Minibinder substitutions against an actinomycete pyrophosphokinase

A tryptophan on a target loop stood out at this site, with side chains from two helices of the starting minibinder gathered around it. The target was 2-amino-4-hydroxy-6-hydroxymethyldihydropteridine diphosphokinase, a folate pathway enzyme, from Actinomycetes. All structures and binding outcomes here were computed, not measured.

Target sequence: MRAVISAGSNMEDSRAHLASVRAHFADVLVAASSLYATAPWGKTDQPDFLNQSLLIDAPLSPSQLLHQCQALEAAANRVRIERWGPRTLDVDIVDIEGFTSDDPVLTVPHPRAHLRAFVLAPWLELDPDATLGGERVADLLAGLDAEEREGVRRLED

Starting binder: MTPDEAFERFLSKLRWWAGNPEDALKYLFDYMESWFRKRGLDEILEELKEYRERAFEKFKGNLEDFEEAVEIMEKIVEKAEALQ

Predicted starting complex, target first:
């Protein structure tokens, strides 16, 4: 099963949290994107979000992948202090090749993927020919409002 | 997973997937409408759609207005749990 995963963190050692996701998937990792940064909204007295997307090819069902993503989050997110505060680690399924679901617990492709530059930009880096719902990821990214496109920044490692 | 557990997990990721308070309000309603539609809770879904229109009519674009919508949504989730 080929899948695109988005991992993000803006608390504690964000780079270490992202590295833990790569380490978990190391044996099935096809590619990892650069790190990207996005400014938070709501409670803005917190660090930028760092995210990294992974392309994996794993012998997992969609439900098994979801459970692994949730387990990674649980291992990192010991206590939630504020609803809109910093996040230690979020791990989300962006897309699964050949699979779709409208189940709100396991929606694939992610219902917001086409709207967010922090998803589309790393995905395009991983696969220049990527499509989402029959549309090219490159075209989706180019069609976003300038504010959304410019709100994500690729970082040097 | 219970409706309350699903809702709290969704809220924990909302700031990650939404870009601003107005976008977050839209995503909140889109998610909850999908949830109630999937569960066949048609009466609650209609209540939610009516509230959505009013919520956007009075929305001033700040975090406080969004948080008020979340509080009302929590009550709607509680109603949905009581029906199961």
């Amino acid at each position: 099963m080929r899948a695109v995963i988005s991992a993000g963190s803006n608390m504690e050692d964000s780079r270490a949290h992202l590295a833990s996701v790569r380490a978990h998937f190391a044996d099935v990792l096809v590619a990892a994107s650069s790190l990207y940064a996005t400014a938070p909204w709501g409670k803005t007295d917190q660090p930028d979000f760092l995210n990294q997307s992974l392309l994996i090819d794993a012998p997992l069902s969609p439900s098994q992948l979801l459970h692994q993503c949730q387990a990674l989050e649980a291992a990192a997110n010991r206590v939630r202090i504020e609803r809109w505060g910093p996040r230690t680690l979020d791990v989300d399924i962006v897309d699964i090749e050949g699979f779709t679901s409208d189940d709100p617990v396991l929606t694939v492709p992610h219902p917001r993927a086409h709207l967010r530059a922090f998803v589309l930009a790393p995905w395009l880096e991983l696969d220049p020919d990527a499509t989402l719902g029959g549309e090219r990821v490159a075209d989706l990214l180019a069609g976003l409002d300038a504010e959304e496109r410019e709100g994500v920044r690729r970082l040097e490692d | 997973m219970t409706p309350d557990e699903a809702f709290e997990r969704f809220l924990s990721k909302l700031r990650w997937w939404a870009g601003n308070p107005e976008d977050a309000l839209k995503y909140l309603f889109d998610y909850m409408e999908s949830w109630f539609r999937k569960r066949g809770l048609d009466e609650i879904l209609e209540e939610l759609k009516e509230y959505r229109e009013r919520a956007f009519e009075k929305f001033k674009g700040n975090l406080e207005d969004f948080e008020e919508a979340v509080e009302i949504m929590e009550k709607i989730v509680e109603k949905a749990e009581a029906l199961q």

That tryptophan was the target's W41. Nearby lay the target's W84, the acidic strand residues D90 and D92, and several loop arginines. Each candidate was made from, and compared with, the best design so far, called the parent sequence. Substitutions always refer to the binder.

1. S12G with G19R was predicted to bind better and became the parent sequence. In the binder's loop, G19 had only grazed the target, whereas R19 lay against target R116 and formed salt bridges with D145, E147 and E148. Position 12 in helix 1 kept its backbone hydrogen bond to target R87. Reaching the acidic patch plausibly helped, although neither substitution was tested alone.

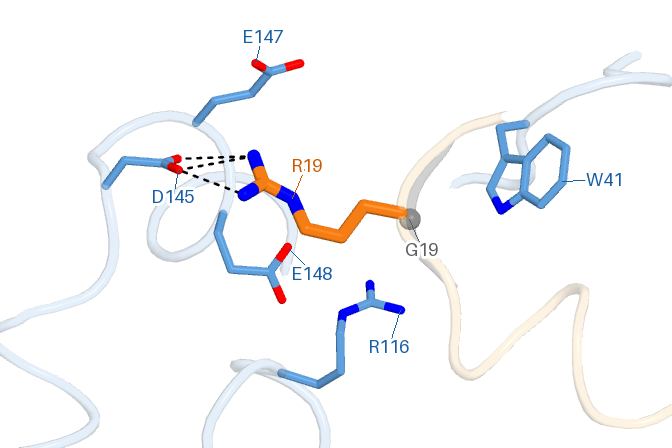
G19R near target W41, R116, D145, E147 and E148, with the old side chain in gray, the new one in orange and target residues in blue. Dashes in these pictures mark polar contacts in a single prediction; the text counts only contacts that most of the models share.

2. Y27Q and W35F, both in helix 2, together outperformed the parent in silico and were carried forward. Q27 still rested against target R112 and added a hydrogen bond to it. The smaller F35 covered target V105 as well as P104, and binder M1 also reached V105. Either the polar contact or the broader nonpolar fit could have contributed.

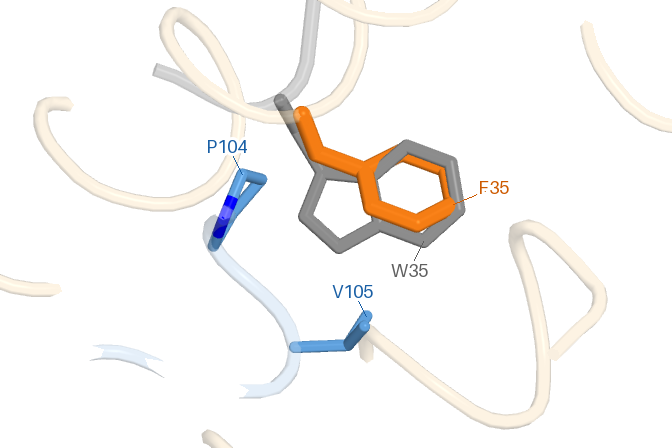
W35F beside target P104 and V105.

3. E8R with R9H, in helix 1, was predicted to destabilize the complex and was dropped. E8 had formed a salt bridge with target R83, but R8 found no lasting partner. H9 only brushed target E73, giving up the arginine's salt bridge there and its contact with Q70. Losing complementary charges was the likely cost.

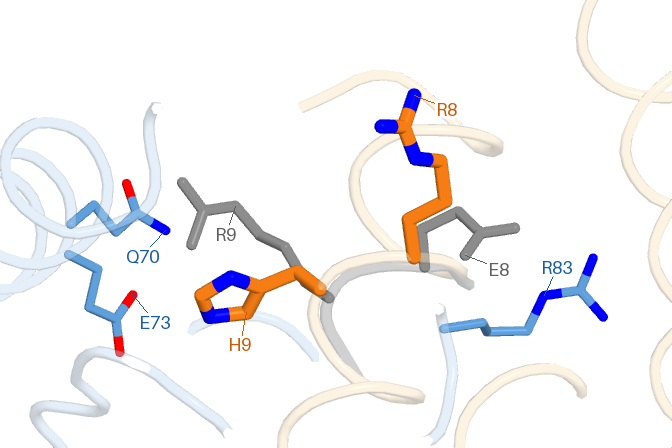
E8R and R9H near target Q70, E73 and R83.

4. G12S with Q27D was far less likely to bind, by the model. Serine, like glycine, made only marginal contact with target R87 in this comparison. D27 replaced a hydrogen bond to target R112 with a salt bridge, while binder R19 lost its pairing with target E148. These small shifts did not explain so large a decline.

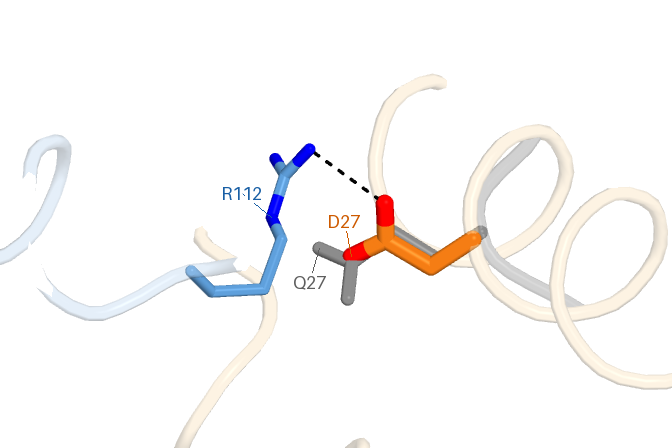
Q27D beside target R112.

5. A24R and Y31F, in helix 2, were together expected to hurt considerably. R24 stayed against target W41, and F31 touched target V105 in addition to P104. However, binder L14 lost its backbone hydrogen bond to W41, and binder R15 and W16 lost contact with target R87 and N51, respectively. A bulky residue at position 24 may have shifted helix 1, but the effects were not separated.

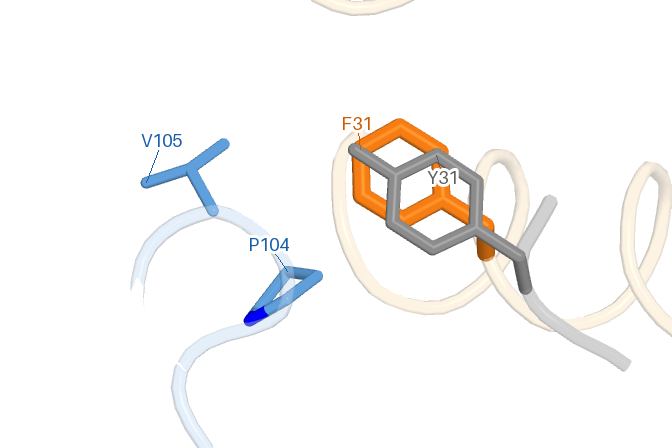
Y31F beside target P104 and V105.

6. W16R, near the end of helix 1, was predicted to stabilize the complex and gave the new parent sequence. The tryptophan had occupied a pocket lined by target G8, F49, N51 and F118, with a hydrogen bond to D90. Arginine kept the contacts with G8, F49 and F118, hydrogen-bonded to S6 and N51, and formed salt bridges with D90 and D92. Its long stem and charged tip seemed to suit a pocket with aromatic walls and an acidic, polar interior.

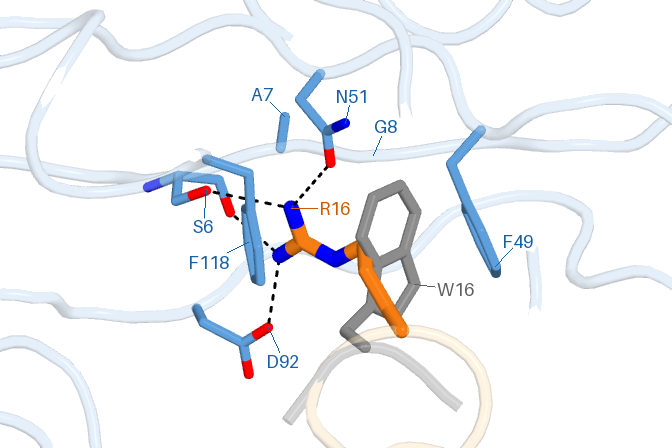
W16R among target S6, A7, G8, F49, N51, D92 and F118.

7. K13I underperformed badly in silico. From helix 1, the lysine had formed salt bridges with target E73, D90 and D92. With isoleucine, the model could not place the binder reliably. A short, branched hydrocarbon presumably could not stand in for a flexible cation among these carboxylates.

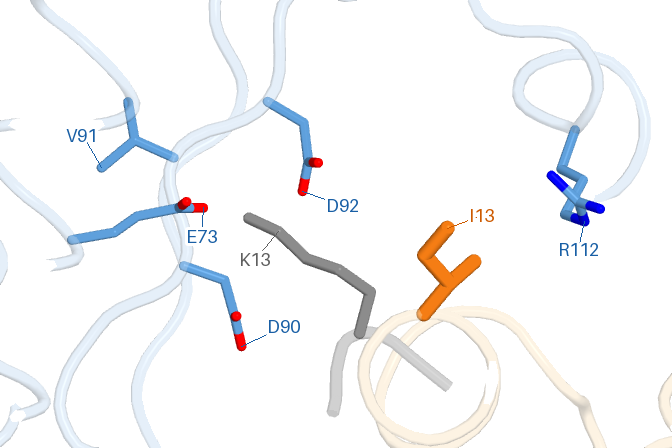
K13I near target E73, D90, V91, D92 and R112.

8. E74D, in helix 4, left predicted binding about the same and was not adopted. Aspartate preserved the salt bridge with target R83, suggesting that this pairing tolerated a shorter acid.

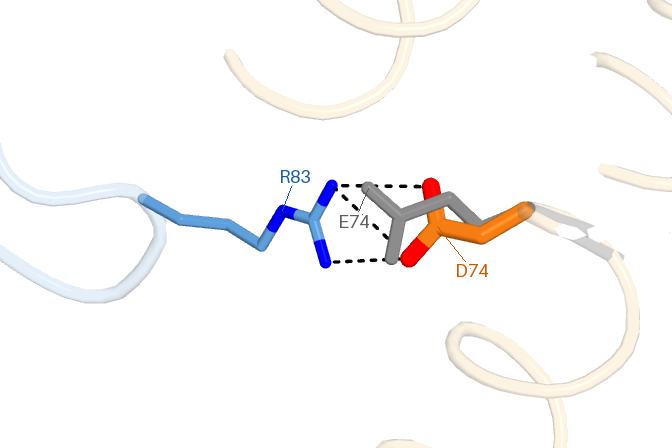
E74D beside target R83.

9. K13R with A24M was predicted to bind worse. R13 kept the salt bridges with target E73 and D92 and hydrogen-bonded to the V91 backbone, but lost D90. M24 reached target W84 as well as W41, while binder R15 moved away from W84 and R87 toward W41. Either larger side chain could have disturbed the fit.

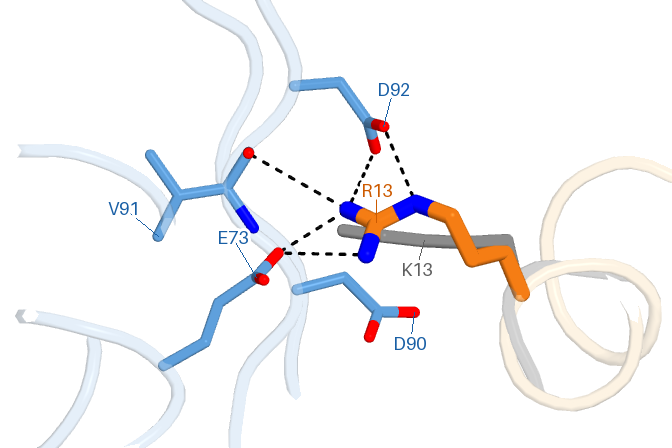
K13R near target E73, D90, V91 and D92.

10. L14K with P21D was predicted to destabilize the complex severely. In helix 1, K14 lost the backbone hydrogen bond to target W41 and scarcely reached it. At the start of helix 2, D21 still lay against W41 but offered a charge in place of proline's nonpolar ring. Binder R16 also lost its salt bridge with target D90. Charged groups may have been poor neighbors for the tryptophan.

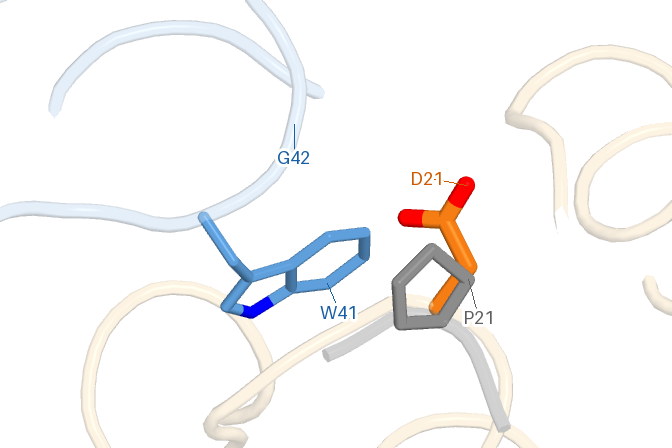
P21D beside target W41 and G42.

11. R16E made the binder much less likely to bind, by the model. No dependable binding arrangement emerged. Glutamate would bring a negative charge toward target D90 and D92, which arginine had paired with, so repulsion was the probable cause.

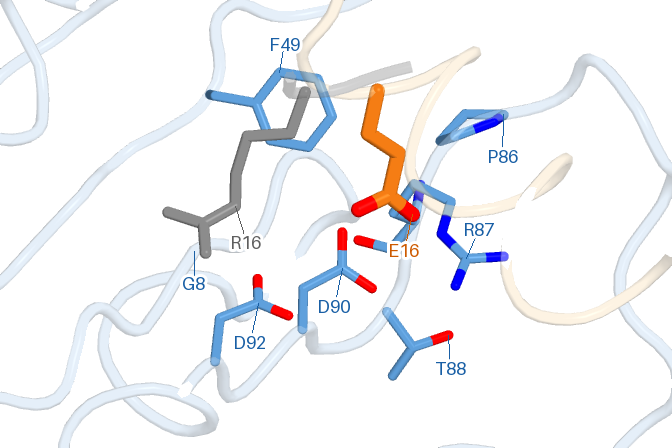
R16E laid onto the parent's pose, near target G8, F49, P86, R87, T88, D90 and D92.

12. K13R alone was expected to hurt. Arginine retained the salt bridges with target E73, D90 and D92, but not the lysine's close fit against the aspartates. Binder R19 came near the like-charged target R116, and binder F35 and E67 lost contact with target V105 and W84, respectively. Charge alone seemed insufficient here, and the bulkier tip may also have accounted for the decline in candidate 9.

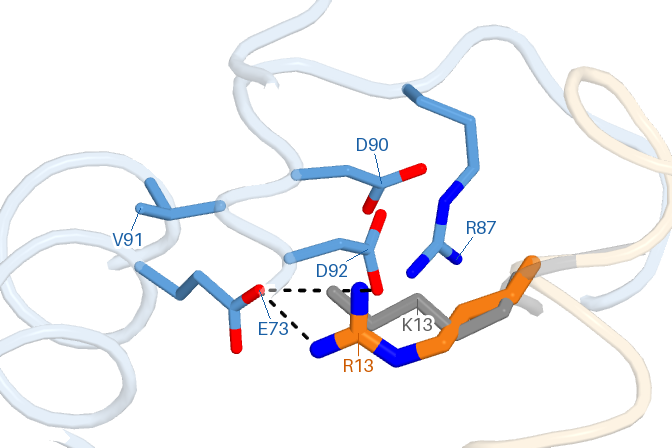
K13R among target E73, R87, D90, V91 and D92.

13. The loop substitutions A18Q and R19N fell far short of the parent in silico. Q18 stayed against target W41 and added a hydrogen bond to R112. N19 hydrogen-bonded to target R112 and E148 but gave up the salt bridges with D145 and E148 and the contact with R116. The new polar contacts apparently did not compensate, though glutamine's extra bulk could also have mattered.

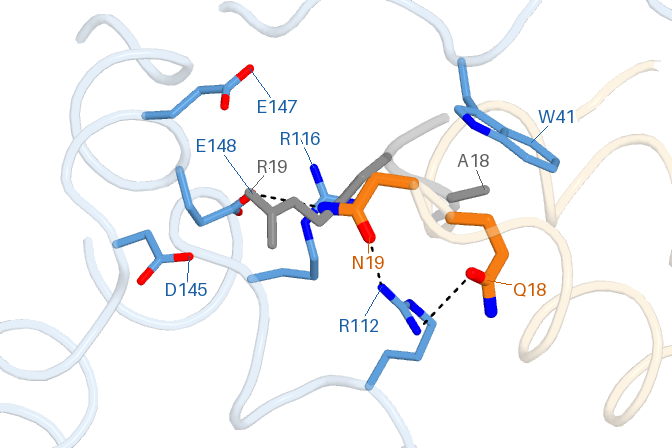
A18Q and R19N near target W41, R112, R116, D145, E147 and E148.

14. R15H with R16F, in helix 1, was predicted to bind worse. H15 remained against target F49, W84 and R87, with hydrogen bonds to the backbone of R83 and G85 replacing that to W84. F16 occupied the pocket near target G8 and F49, but lacked arginine's hydrogen bonds to S6 and N51 and its salt bridges with D90 and D92. That loss was a plausible cause, although histidine's share was unknown.

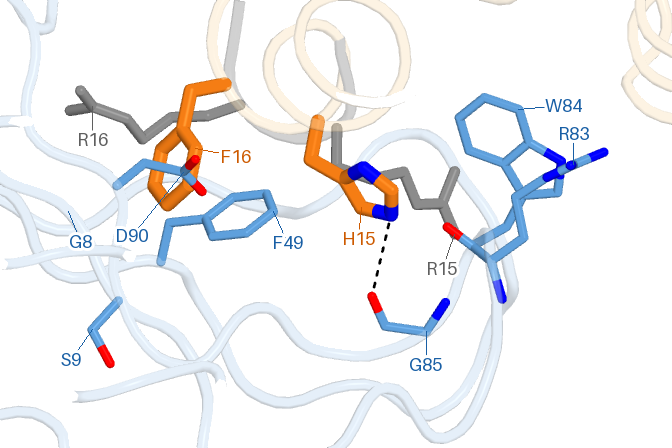
R15H and R16F near target G8, S9, F49, R83, W84, G85 and D90.

15. E67D, in helix 4, was expected neither to help nor to hurt, and the parent was kept. Glutamate had leaned against target W84, and aspartate hydrogen-bonded to it instead, apparently an even exchange.

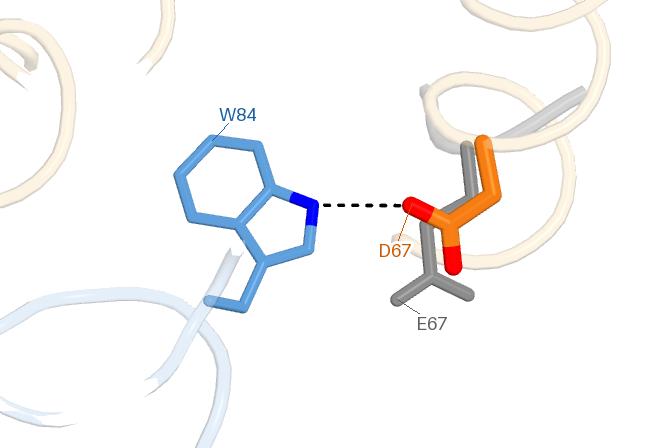
E67D beside target W84.

16. P21G with L63N was predicted to bind much worse. Binder P21 and L63, in helices 2 and 4, had both pressed against target W41. G21 hardly reached it, and N63 instead hydrogen-bonded to the backbone of target G42. Binder E8, G12 and L14 also lost polar contacts with target R83, R87 and W41, respectively. Removing nonpolar cover from W41 probably loosened the wider interface.

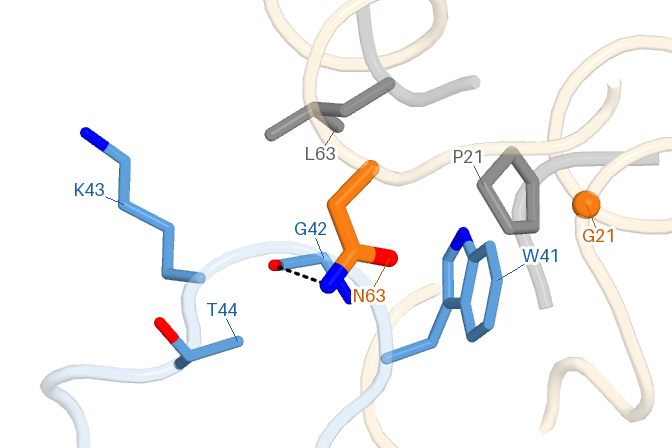
P21G and L63N near target W41, G42, K43 and T44.

17. R19Y with E67R performed about as well as the parent in silico and was not carried forward. Y19 gave up the salt bridges with target D145 and E148, but stayed against R116 and hydrogen-bonded to the L115 backbone. R67 kept contact with target W84 despite approaching the like-charged K43. Unless the effects cancelled, a large side chain against R116 may have mattered as much as charge at position 19.

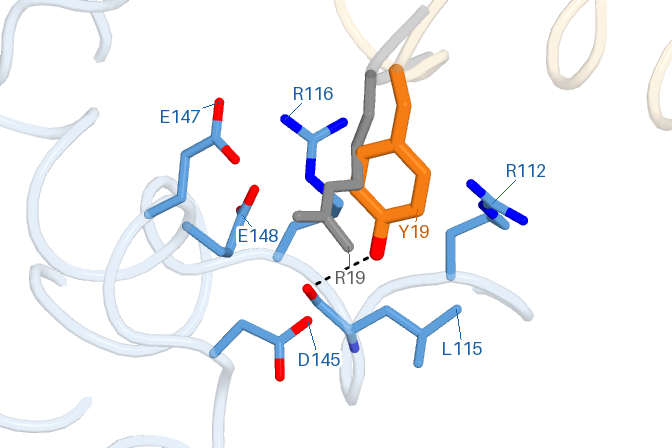
R19Y near target R112, L115, R116, D145, E147 and E148.

The best design overall was candidate 6, carrying S12G, W16R, G19R, Y27Q and W35F. It was predicted to bind far better than the start, with a confidently modelled interface.

Final binder: MTPDEAFERFLGKLRRWARNPEDALKQLFDYMESFFRKRGLDEILEELKEYRERAFEKFKGNLEDFEEAVEIMEKIVEKAEALQ

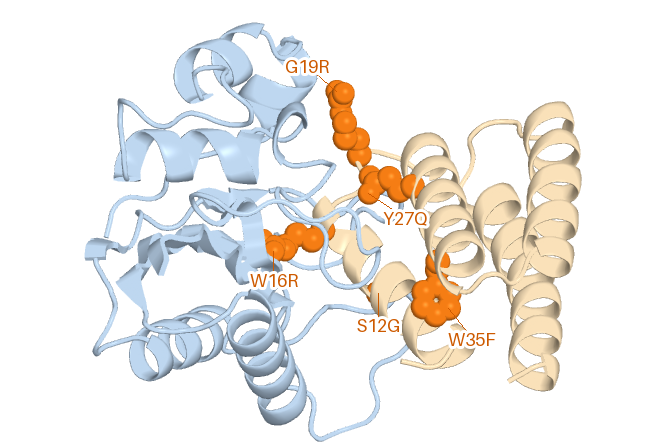
The final complex, with the target in pale blue, the binder in pale orange and side chains that differ from the start as orange spheres.

The predictions most clearly favored lysine at binder position 13 and arginine at 16, both facing target D90 and D92. They disfavored isoleucine or even arginine at 13, and glutamate at 16. Binder R15 and W17 supplied broad neighboring contacts, though neither was varied alone.

Evidence from paired substitutions was less certain. It favored nonpolar cover for target W41 from binder L14, A18, P21, A24 and L63, and argued against charge, added bulk or lost cover there. It also supported acidic E8 opposite target R83, basic R9 opposite target E73, and a large residue at 19 against target R116. G12, Q27 and F35 belonged to the favored combination, while positions 67 and 74 tolerated a shorter acid. Across the site, the predictions favored matching shape as well as charge, since a retained or added salt bridge did not ensure a better outcome.